User: The target is the flagellar protein FlgN from Desulfurella, and the binder is a nanobody directed at a patch on its helices.

Target sequence: MQEQLECIFQNIIAFYNELIEITKKETNCLTYIAVDDLETTIKHKKVVLQKLTANIRHLGELLKQEDKEKFSNYINTIKELSKKLEIQNQINAQIAQQHIAFSQSLIDLYSSFKKISQTYDKRSLIRYKSENNIRG

Starting nanobody: QVQLQESGGGLVQPGGSLRLSCAASGLTSNILEMSWYRQAPGKERELVATTQMYSDYIQYADSVKGRFTISRDNAKNTVSLQMNSLKPEDTAVYYCNLERVRDGRFYHYWGQGTQVTVSS

This is the structural model for those sequences.
């Protein structure tokens, strides 16, 4: 029982460490807009998170109140790792939001430029539709 | 020092069944999970099923869900794969994989594989 609980705690810690490394890789992918690597990294992160969640659930089924004091060092380590992961996730969310906002600004600018170009192209002949391009 | 022995492969007709088995021996402490992978000729090795030693986590590839069932015997450090409703597409070498945690790191061990052939 105690040996089994120690193994489960060690597994949870290992998954947290792996998630933190995956989330740092995600930060890199977001920073350099590495779309293919980002997709692969997020798929991997989801799988590891599912494994972590299953192990935490199993720990909760086995861990008794009297065991919590004996394993307090493991529990505190997991709390620290959880905070570290949450902070890194918040950083990644902010980076992703900045890229979304920047991309939307470029789309708006390009759409404005396209309307101006279409107006000049069409003034001498015919009205031009805003639907992108003359269908050929 | 971990050794994996697969068994149960063979030739079967479409719609048939096979049961693969994998036994782990040697230094097998802190086993996290045992898995089945497969590799068809000219293709990359792909995950088929995973089960964990100390949780109820089970994963199946989408292509085998509902047809294959992974199970484990923790006392014998053995994992089995019951394969039902077999298709020609399931033809591959099936590999057993064991993952353990040691010093906060993951270690993978592979068997030599067992051939499964589904042919009429």
């Amino acid at each position: 029982m105690q040996e089994q609980l120690e193994c489960i705690f060690q597994n949870i810690i290992a998954f947290y460490n792996e998630l933190i490394e995956i989330t740092k890789k995600e930060t890199n992918c977001l920073t350099y807009i590495a779309v293919d690597d980002l997709e692969t990294t997020i798929k991997h992160k989801k799988v590891v998170l599912q494994k972590l969640t299953a192990n935490i659930r199993h720990l909760g089924e086995l861990l008794k109140q009297e065991d919590k004091e004996k394993f307090s060092n493991y529990i505190n380590t997991i709390k620290e790792l959880s905070k570290k992961l949450e902070i890194q996730n918040q950083i990644n969310a902010q980076i992703a939001q900045q890229h979304i906002a920047f991309s939307q600004s470029l789309i708006d600018l390009y759409s404005s430029f396209k309307k101006i170009s279409q107006t000049y192209d069409k003034r001498s002949l015919i009205r031009y539709k805003s639907e992108n391009n003359i269908r050929g | 020092q971990v050794q994996l022995q697969e068994s149960g492969g063979g030739l079967v007709q479409p719609g048939g069944s096979l049961r693969l088995s994998c036994a782990a021996s040697g230094l097998t402490s802190n086993i996290l999970e045992m898995s089945w992978y497969r590799q068809a000729p000219g293709k990359e090795r792909e995950l088929v099923a995973t089960t964990q030693m100390y949780s109820d986590y089970i994963q199946y590839a989408d292509s085998v869900k509902g047809r294959f069932t992974i199970s484990r015997d923790n006392a014998k450090n053995t994992v089995s794969l019951q394969m039902n409703s077999l298709k020609p597409e399931d033809t591959a070498v099936y590999y057993c994989n064991l993952e353990r945690v040691r010093d906060g790191r993951f270690y993978h061990y592979w068997g030599q594989g067992t051939q499964v052939t589904v042919s009429s």

How do they meet?

Expert: The structures and binding effects described here are all computed, and none is measured. Numbering runs sequentially along each chain, without an antibody scheme. CDR1 and CDR3 cover the area around target Phe15, CDR2 spans the helices carrying target Cys7 and Asn55, and binder Glu33 forms a salt bridge with target Lys51. Each round mutates the parent sequence, meaning the best nanobody so far.

User: What does Tyr54Arg do?

Expert: Its predicted effect is negative. This CDR2 tyrosine lies against target Gln4, Cys7 and Ile8, and with arginine the nanobody has no reliable placement. A charged side chain may suit this partly nonpolar patch poorly.

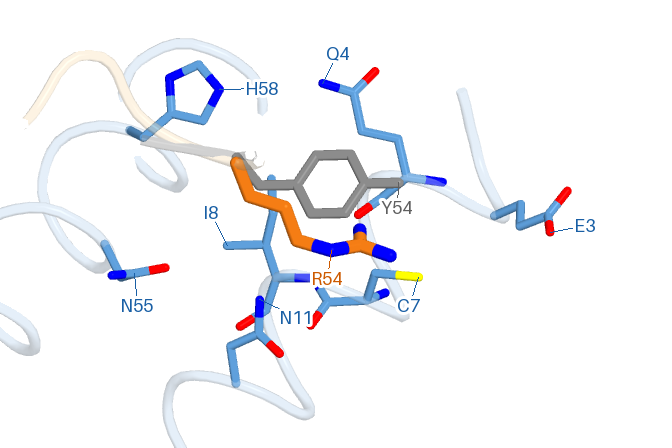
Tyr54Arg overlaid on the parent pose, with the old side chain gray, the new one orange and target residues, including Gln4, Cys7 and Ile8, blue. Throughout, dashed lines are the polar contacts of just the one model drawn; the text counts only contacts that most of the models share.

User: And Phe106Trp, in CDR3?

Expert: The prediction is negative. Phenylalanine rests on target Ala14, Phe15 and Glu18. Tryptophan may be too bulky there, though its contacts are uncertain.

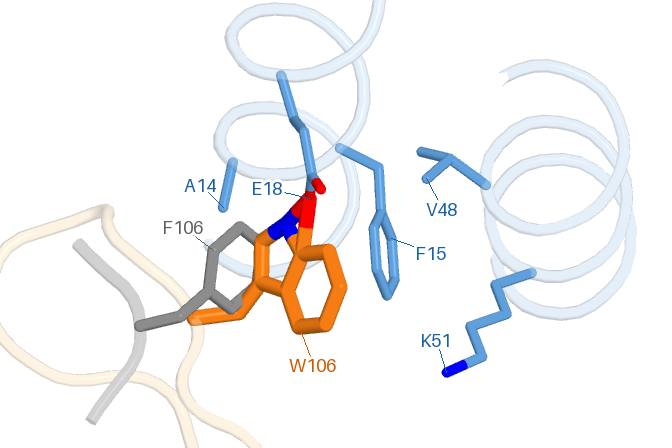
Phe106Trp beside target Ala14, Phe15 and Glu18.

User: What about Gln52Ile + Ser55Ile?

Expert: Together they have a negative predicted effect. In CDR2, Gln52 hydrogen-bonds to target Asn55, while Ser55 sits against target Ala54 and Asn55. Isoleucine side chains cannot hydrogen-bond, but the variant's pose is unclear and this round cannot separate the mutations.

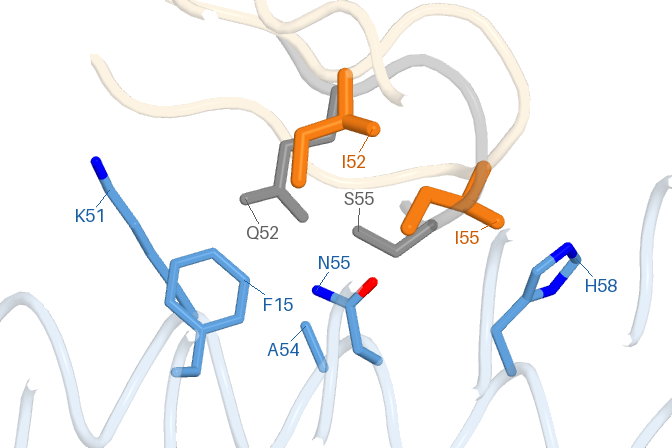
Gln52Ile + Ser55Ile overlaid on the parent pose, near target Lys51, Ala54 and Asn55.

User: How does Phe106Tyr fare?

Expert: It comes out negative, with no dependable modelled pose. Tyrosine adds only a hydroxyl, so, as with tryptophan, the space beside target Ala14 and Phe15 may disfavor extra size or polarity.

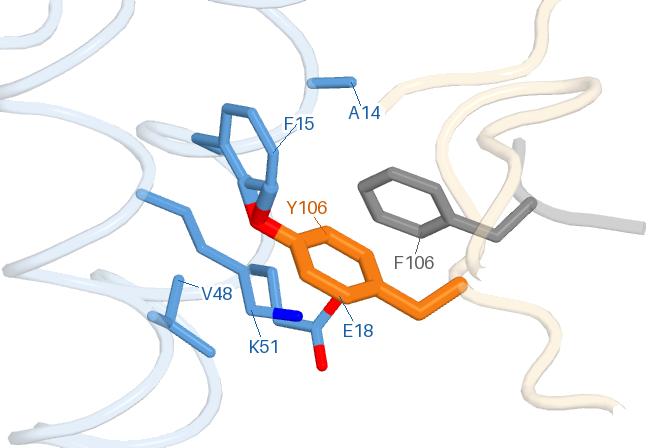
Phe106Tyr beside target Ala14, Phe15 and Glu18.

User: And Ser55Pro?

Expert: The predicted effect is negative. What replaces serine's contacts with target Ala54 and Asn55 is unresolved. Proline restricts the backbone and, like isoleucine, removes a small polar side chain that this loop may need.

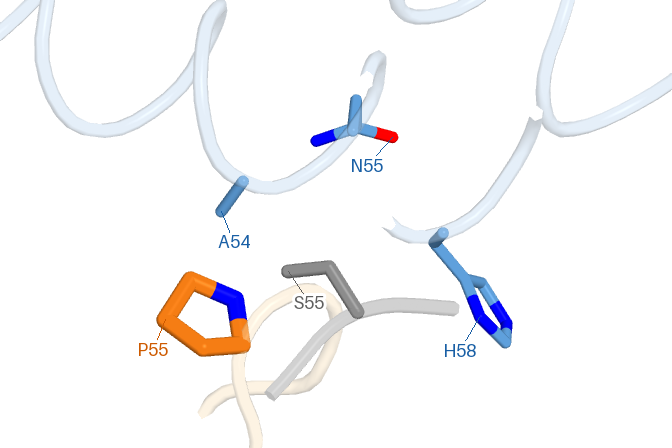
Ser55Pro near target Ala54, Asn55 and His58.

User: What happens with Leu32Asn + Gly104Tyr?

Expert: The predicted effect is strongly positive, and this becomes the parent sequence. In CDR1, leucine touched target Asn11 and Phe15, whereas asparagine hydrogen-bonds to Asn11. In CDR3, glycine only grazed target Ala14. Tyrosine reaches target Gln10, Ile13 and Tyr74, with a backbone hydrogen bond to Asn17. Binder Gln52 and Val101 also gain contacts with target Lys51 and Asn11, respectively. Both polar pairing and added buried surface plausibly help, but their shares are unknown.

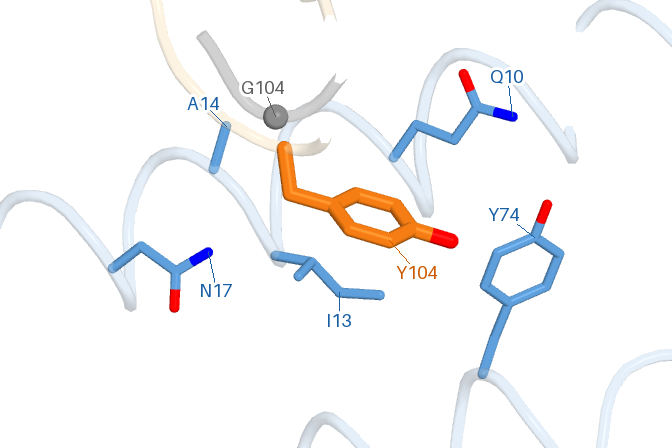
Gly104Tyr among target Gln10, Ile13, Asn17 and Tyr74.

User: What about Tyr54Gly + Tyr104Phe?

Expert: This pair is predicted to be negative. Phenylalanine keeps the ring contacts, while the backbone hydrogen bond shifts from target Asn17 to Gln10. Glycine gains a backbone hydrogen bond to target His58 but gives up Gln4, Cys7 and Ile8, and binder Ser55 loses target Asn55. The lost packing is a plausible cause, although neither mutation is isolated.

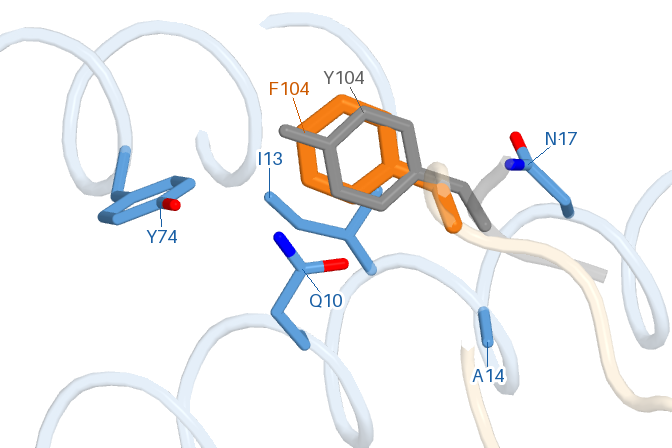
Tyr104Phe among target Gln10, Ile13 and Tyr74.

User: And Gln52Ile alone?

Expert: Its computed effect is strongly negative. Glutamine lies along target Lys51 and hydrogen-bonds to Asn55, while the isoleucine variant cannot be placed with confidence. This suggests that the amide matters.

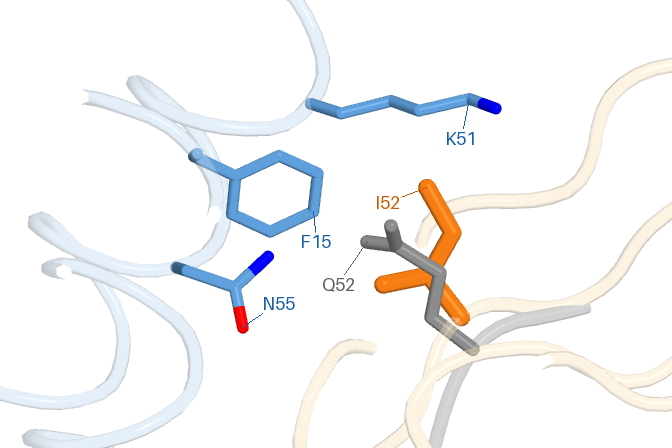
Gln52Ile overlaid on the parent pose, near target Phe15, Lys51 and Asn55.

User: What does Met53Arg do?

Expert: It has a positive predicted effect and joins the parent sequence. Neither side chain at this CDR2 position touches the target consistently, so the contacts do not explain the gain.

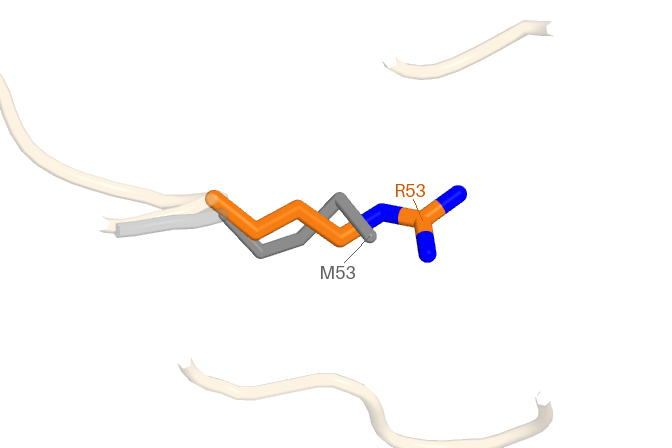
Met53Arg, with no target residue near enough to draw.

User: How about Asn30Tyr?

Expert: The prediction is about neutral, so the parent sequence keeps asparagine. This CDR1 residue touches target Cys7 and hydrogen-bonds to Gln10, whereas tyrosine lies against Glu3, Glu6 and Cys7. Elsewhere, CDR3 gains contacts with target Gln10, while binder Asn32, Gln52 and Val101 lose some packing. The gains and losses may cancel.

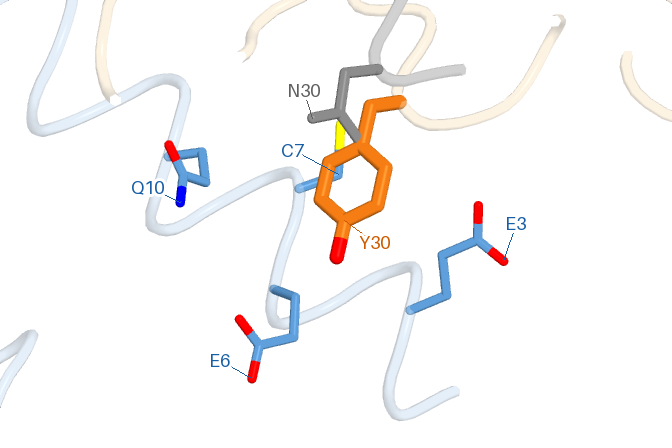
Asn30Tyr near target Glu3, Glu6, Cys7 and Gln10.

User: And Gln52Arg?

Expert: A strongly negative effect is predicted, and no trustworthy pose emerges. Arginine could repel target Lys51, but uncharged isoleucine also fares badly. The common cause may be losing glutamine's fit and its hydrogen bond to target Asn55.

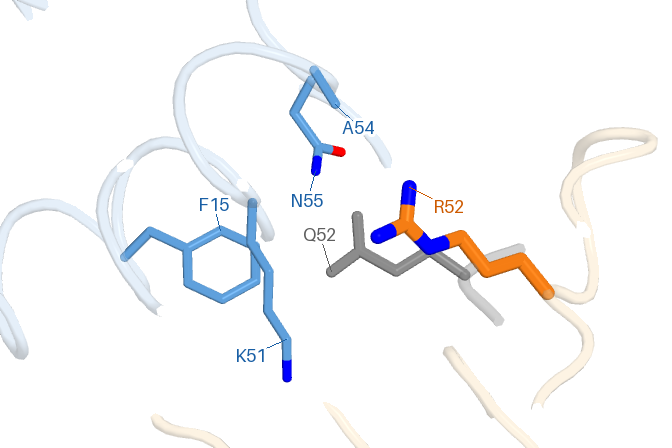
Gln52Arg near target Phe15, Lys51 and Asn55.

User: What comes of Tyr57Ser + Gln59Tyr?

Expert: The modelled effect is strongly negative. In CDR2, Tyr57 leans on target Gln50 and Lys51, while Gln59 hardly reaches target Val47. The new contacts are uncertain. Perhaps a ring at binder position 59 cannot replace the one removed, but either mutation could be responsible.

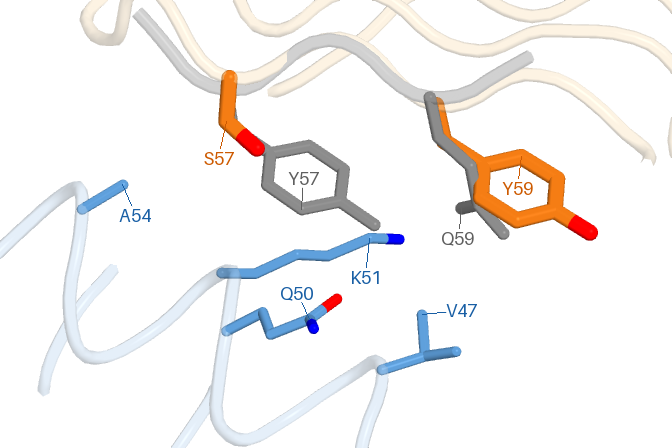
Tyr57Ser + Gln59Tyr near target Val47, Gln50 and Lys51.

User: And Tyr57Arg + Tyr104Lys?

Expert: This round's prediction is strongly negative. The tyrosines cover separate target patches, around Lys51 and Ile13, and the variant has no settled pose. Flexible, positively charged side chains may be poor substitutes for flat rings, though the individual effects are unknown.

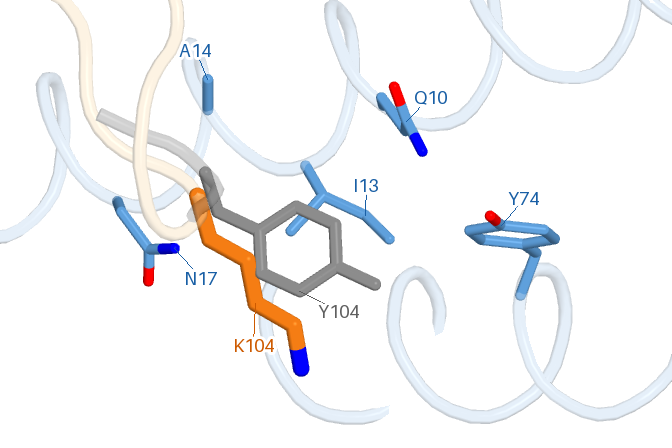
Tyr104Lys among target Gln10, Ile13 and Tyr74.

User: What about Tyr104Met?

Expert: The predicted effect is negative. Methionine keeps contact with target Ile13 and the backbone hydrogen bond to Asn17, but loses Gln10 and Tyr74, although binder Val101 picks up target Gln10. A broad ring probably covers this surface better than a slender chain.

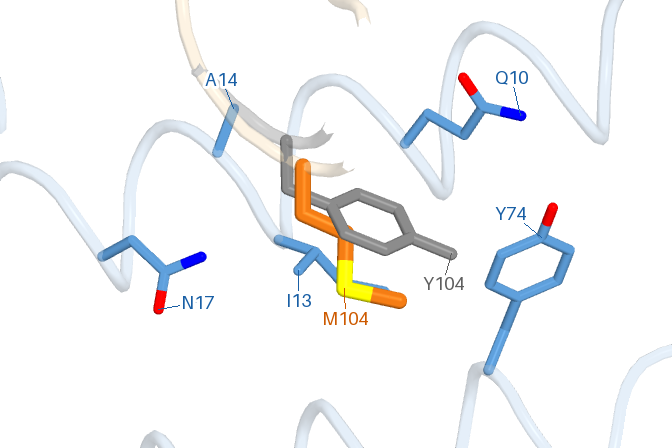
Tyr104Met among target Gln10, Ile13, Asn17 and Tyr74.

User: How does Val101Asn fare?

Expert: The prediction is positive, and the mutation enters the parent sequence. This CDR3 valine rested on target Asn11 and Ala14. Asparagine instead hydrogen-bonds to target Asn11 and the backbone of Gln10, suggesting that an amide better matches these polar groups. Binder Phe106 also trades contact with target Glu18 for Asn11.

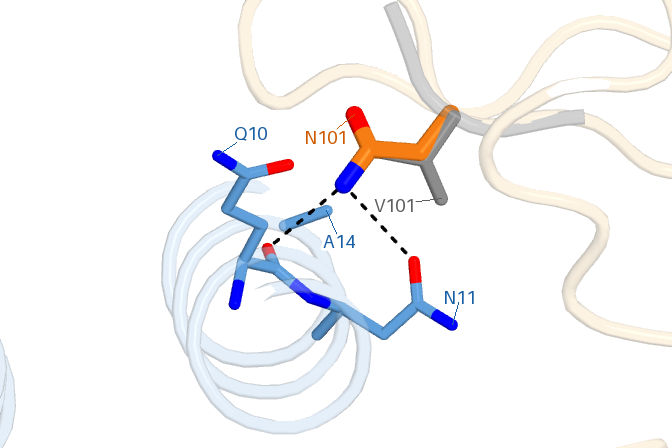
Val101Asn beside target Gln10, Asn11 and Ala14.

User: What does Tyr57Ile + Tyr104Gly do?

Expert: Its predicted effect is strongly negative. Isoleucine still meets target Gln50 and Lys51 and adds Ala54. Glycine keeps the backbone hydrogen bond to target Asn17 but loses the packing against Gln10 and Ile13. Binder Gln52 and Ser55 both lose their hold on target Asn55, and binder Glu99 approaches the like-charged target Glu18. New contacts from binder Asn101 and Arg105 apparently do not compensate, and neither mutation can be blamed alone.

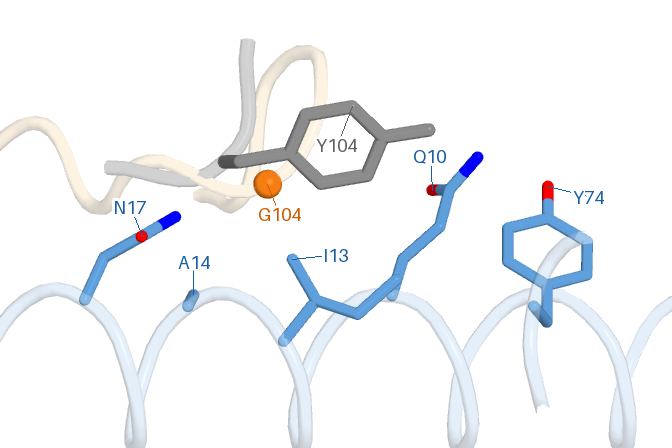
Tyr104Gly near target Gln10, Ile13 and Asn17.

User: And Tyr54Val + Ser55Glu?

Expert: The pair is computed to be strongly negative. Valine leaves tyrosine's patch at target Gln4, Cys7 and Ile8 for Ala54, Asn55 and His58. Glutamate loses serine's contacts and makes no lasting ones. CDR2 may have shifted in response to either mutation or both.

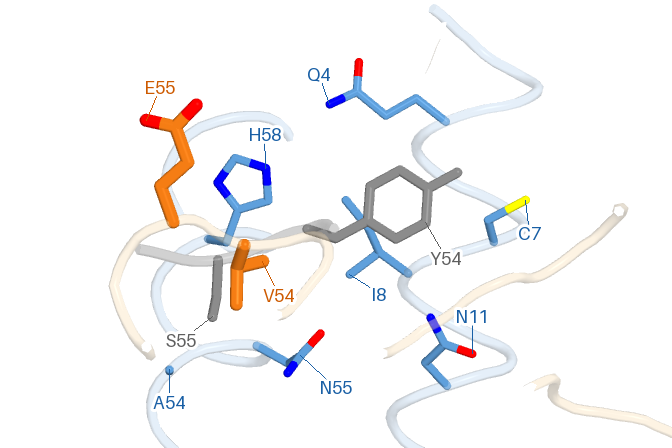
Tyr54Val + Ser55Glu with target Cys7, Ile8, Ala54, Asn55 and His58.

User: Which design is best overall?

Expert: It carries Leu32Asn + Met53Arg + Val101Asn + Gly104Tyr. Relative to the start, the predicted effect is strongly positive, and the interface is modelled with confidence.

Final nanobody: QVQLQESGGGLVQPGGSLRLSCAASGLTSNINEMSWYRQAPGKERELVATTQRYSDYIQYADSVKGRFTISRDNAKNTVSLQMNSLKPEDTAVYYCNLERNRDYRFYHYWGQGTQVTVSS

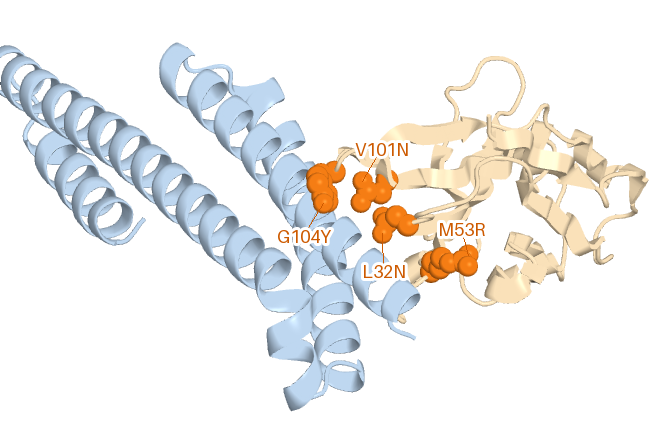
The final complex, with the target pale blue, the binder pale orange and side chains that differ from the start as orange spheres.

User: What does this target want from a binder?

Expert: The predictions favor aromatic rings against the helices: binder Tyr54 on target Cys7 and Ile8, Tyr57 on target Gln50 and Lys51, Tyr104 on target Gln10 and Ile13, and Phe106 on target Ala14 and Phe15.

They also favor amides facing polar groups, with binder Gln52 at target Asn55 and binder Asn32 and Asn101 around target Asn11. Support for binder Tyr57 and Asn32 comes only from paired mutations. Elsewhere in the binder, small Ser55 is preferred, Arg53 helps for unexplained reasons, and position 30 accepts asparagine or tyrosine. The salt bridge from binder Glu33 persists, but its importance is untested.

The predictions disfavor replacing the binder's contact tyrosines with small or charged residues, enlarging Phe106, putting proline at position 55, or exchanging Gln52 for isoleucine or arginine.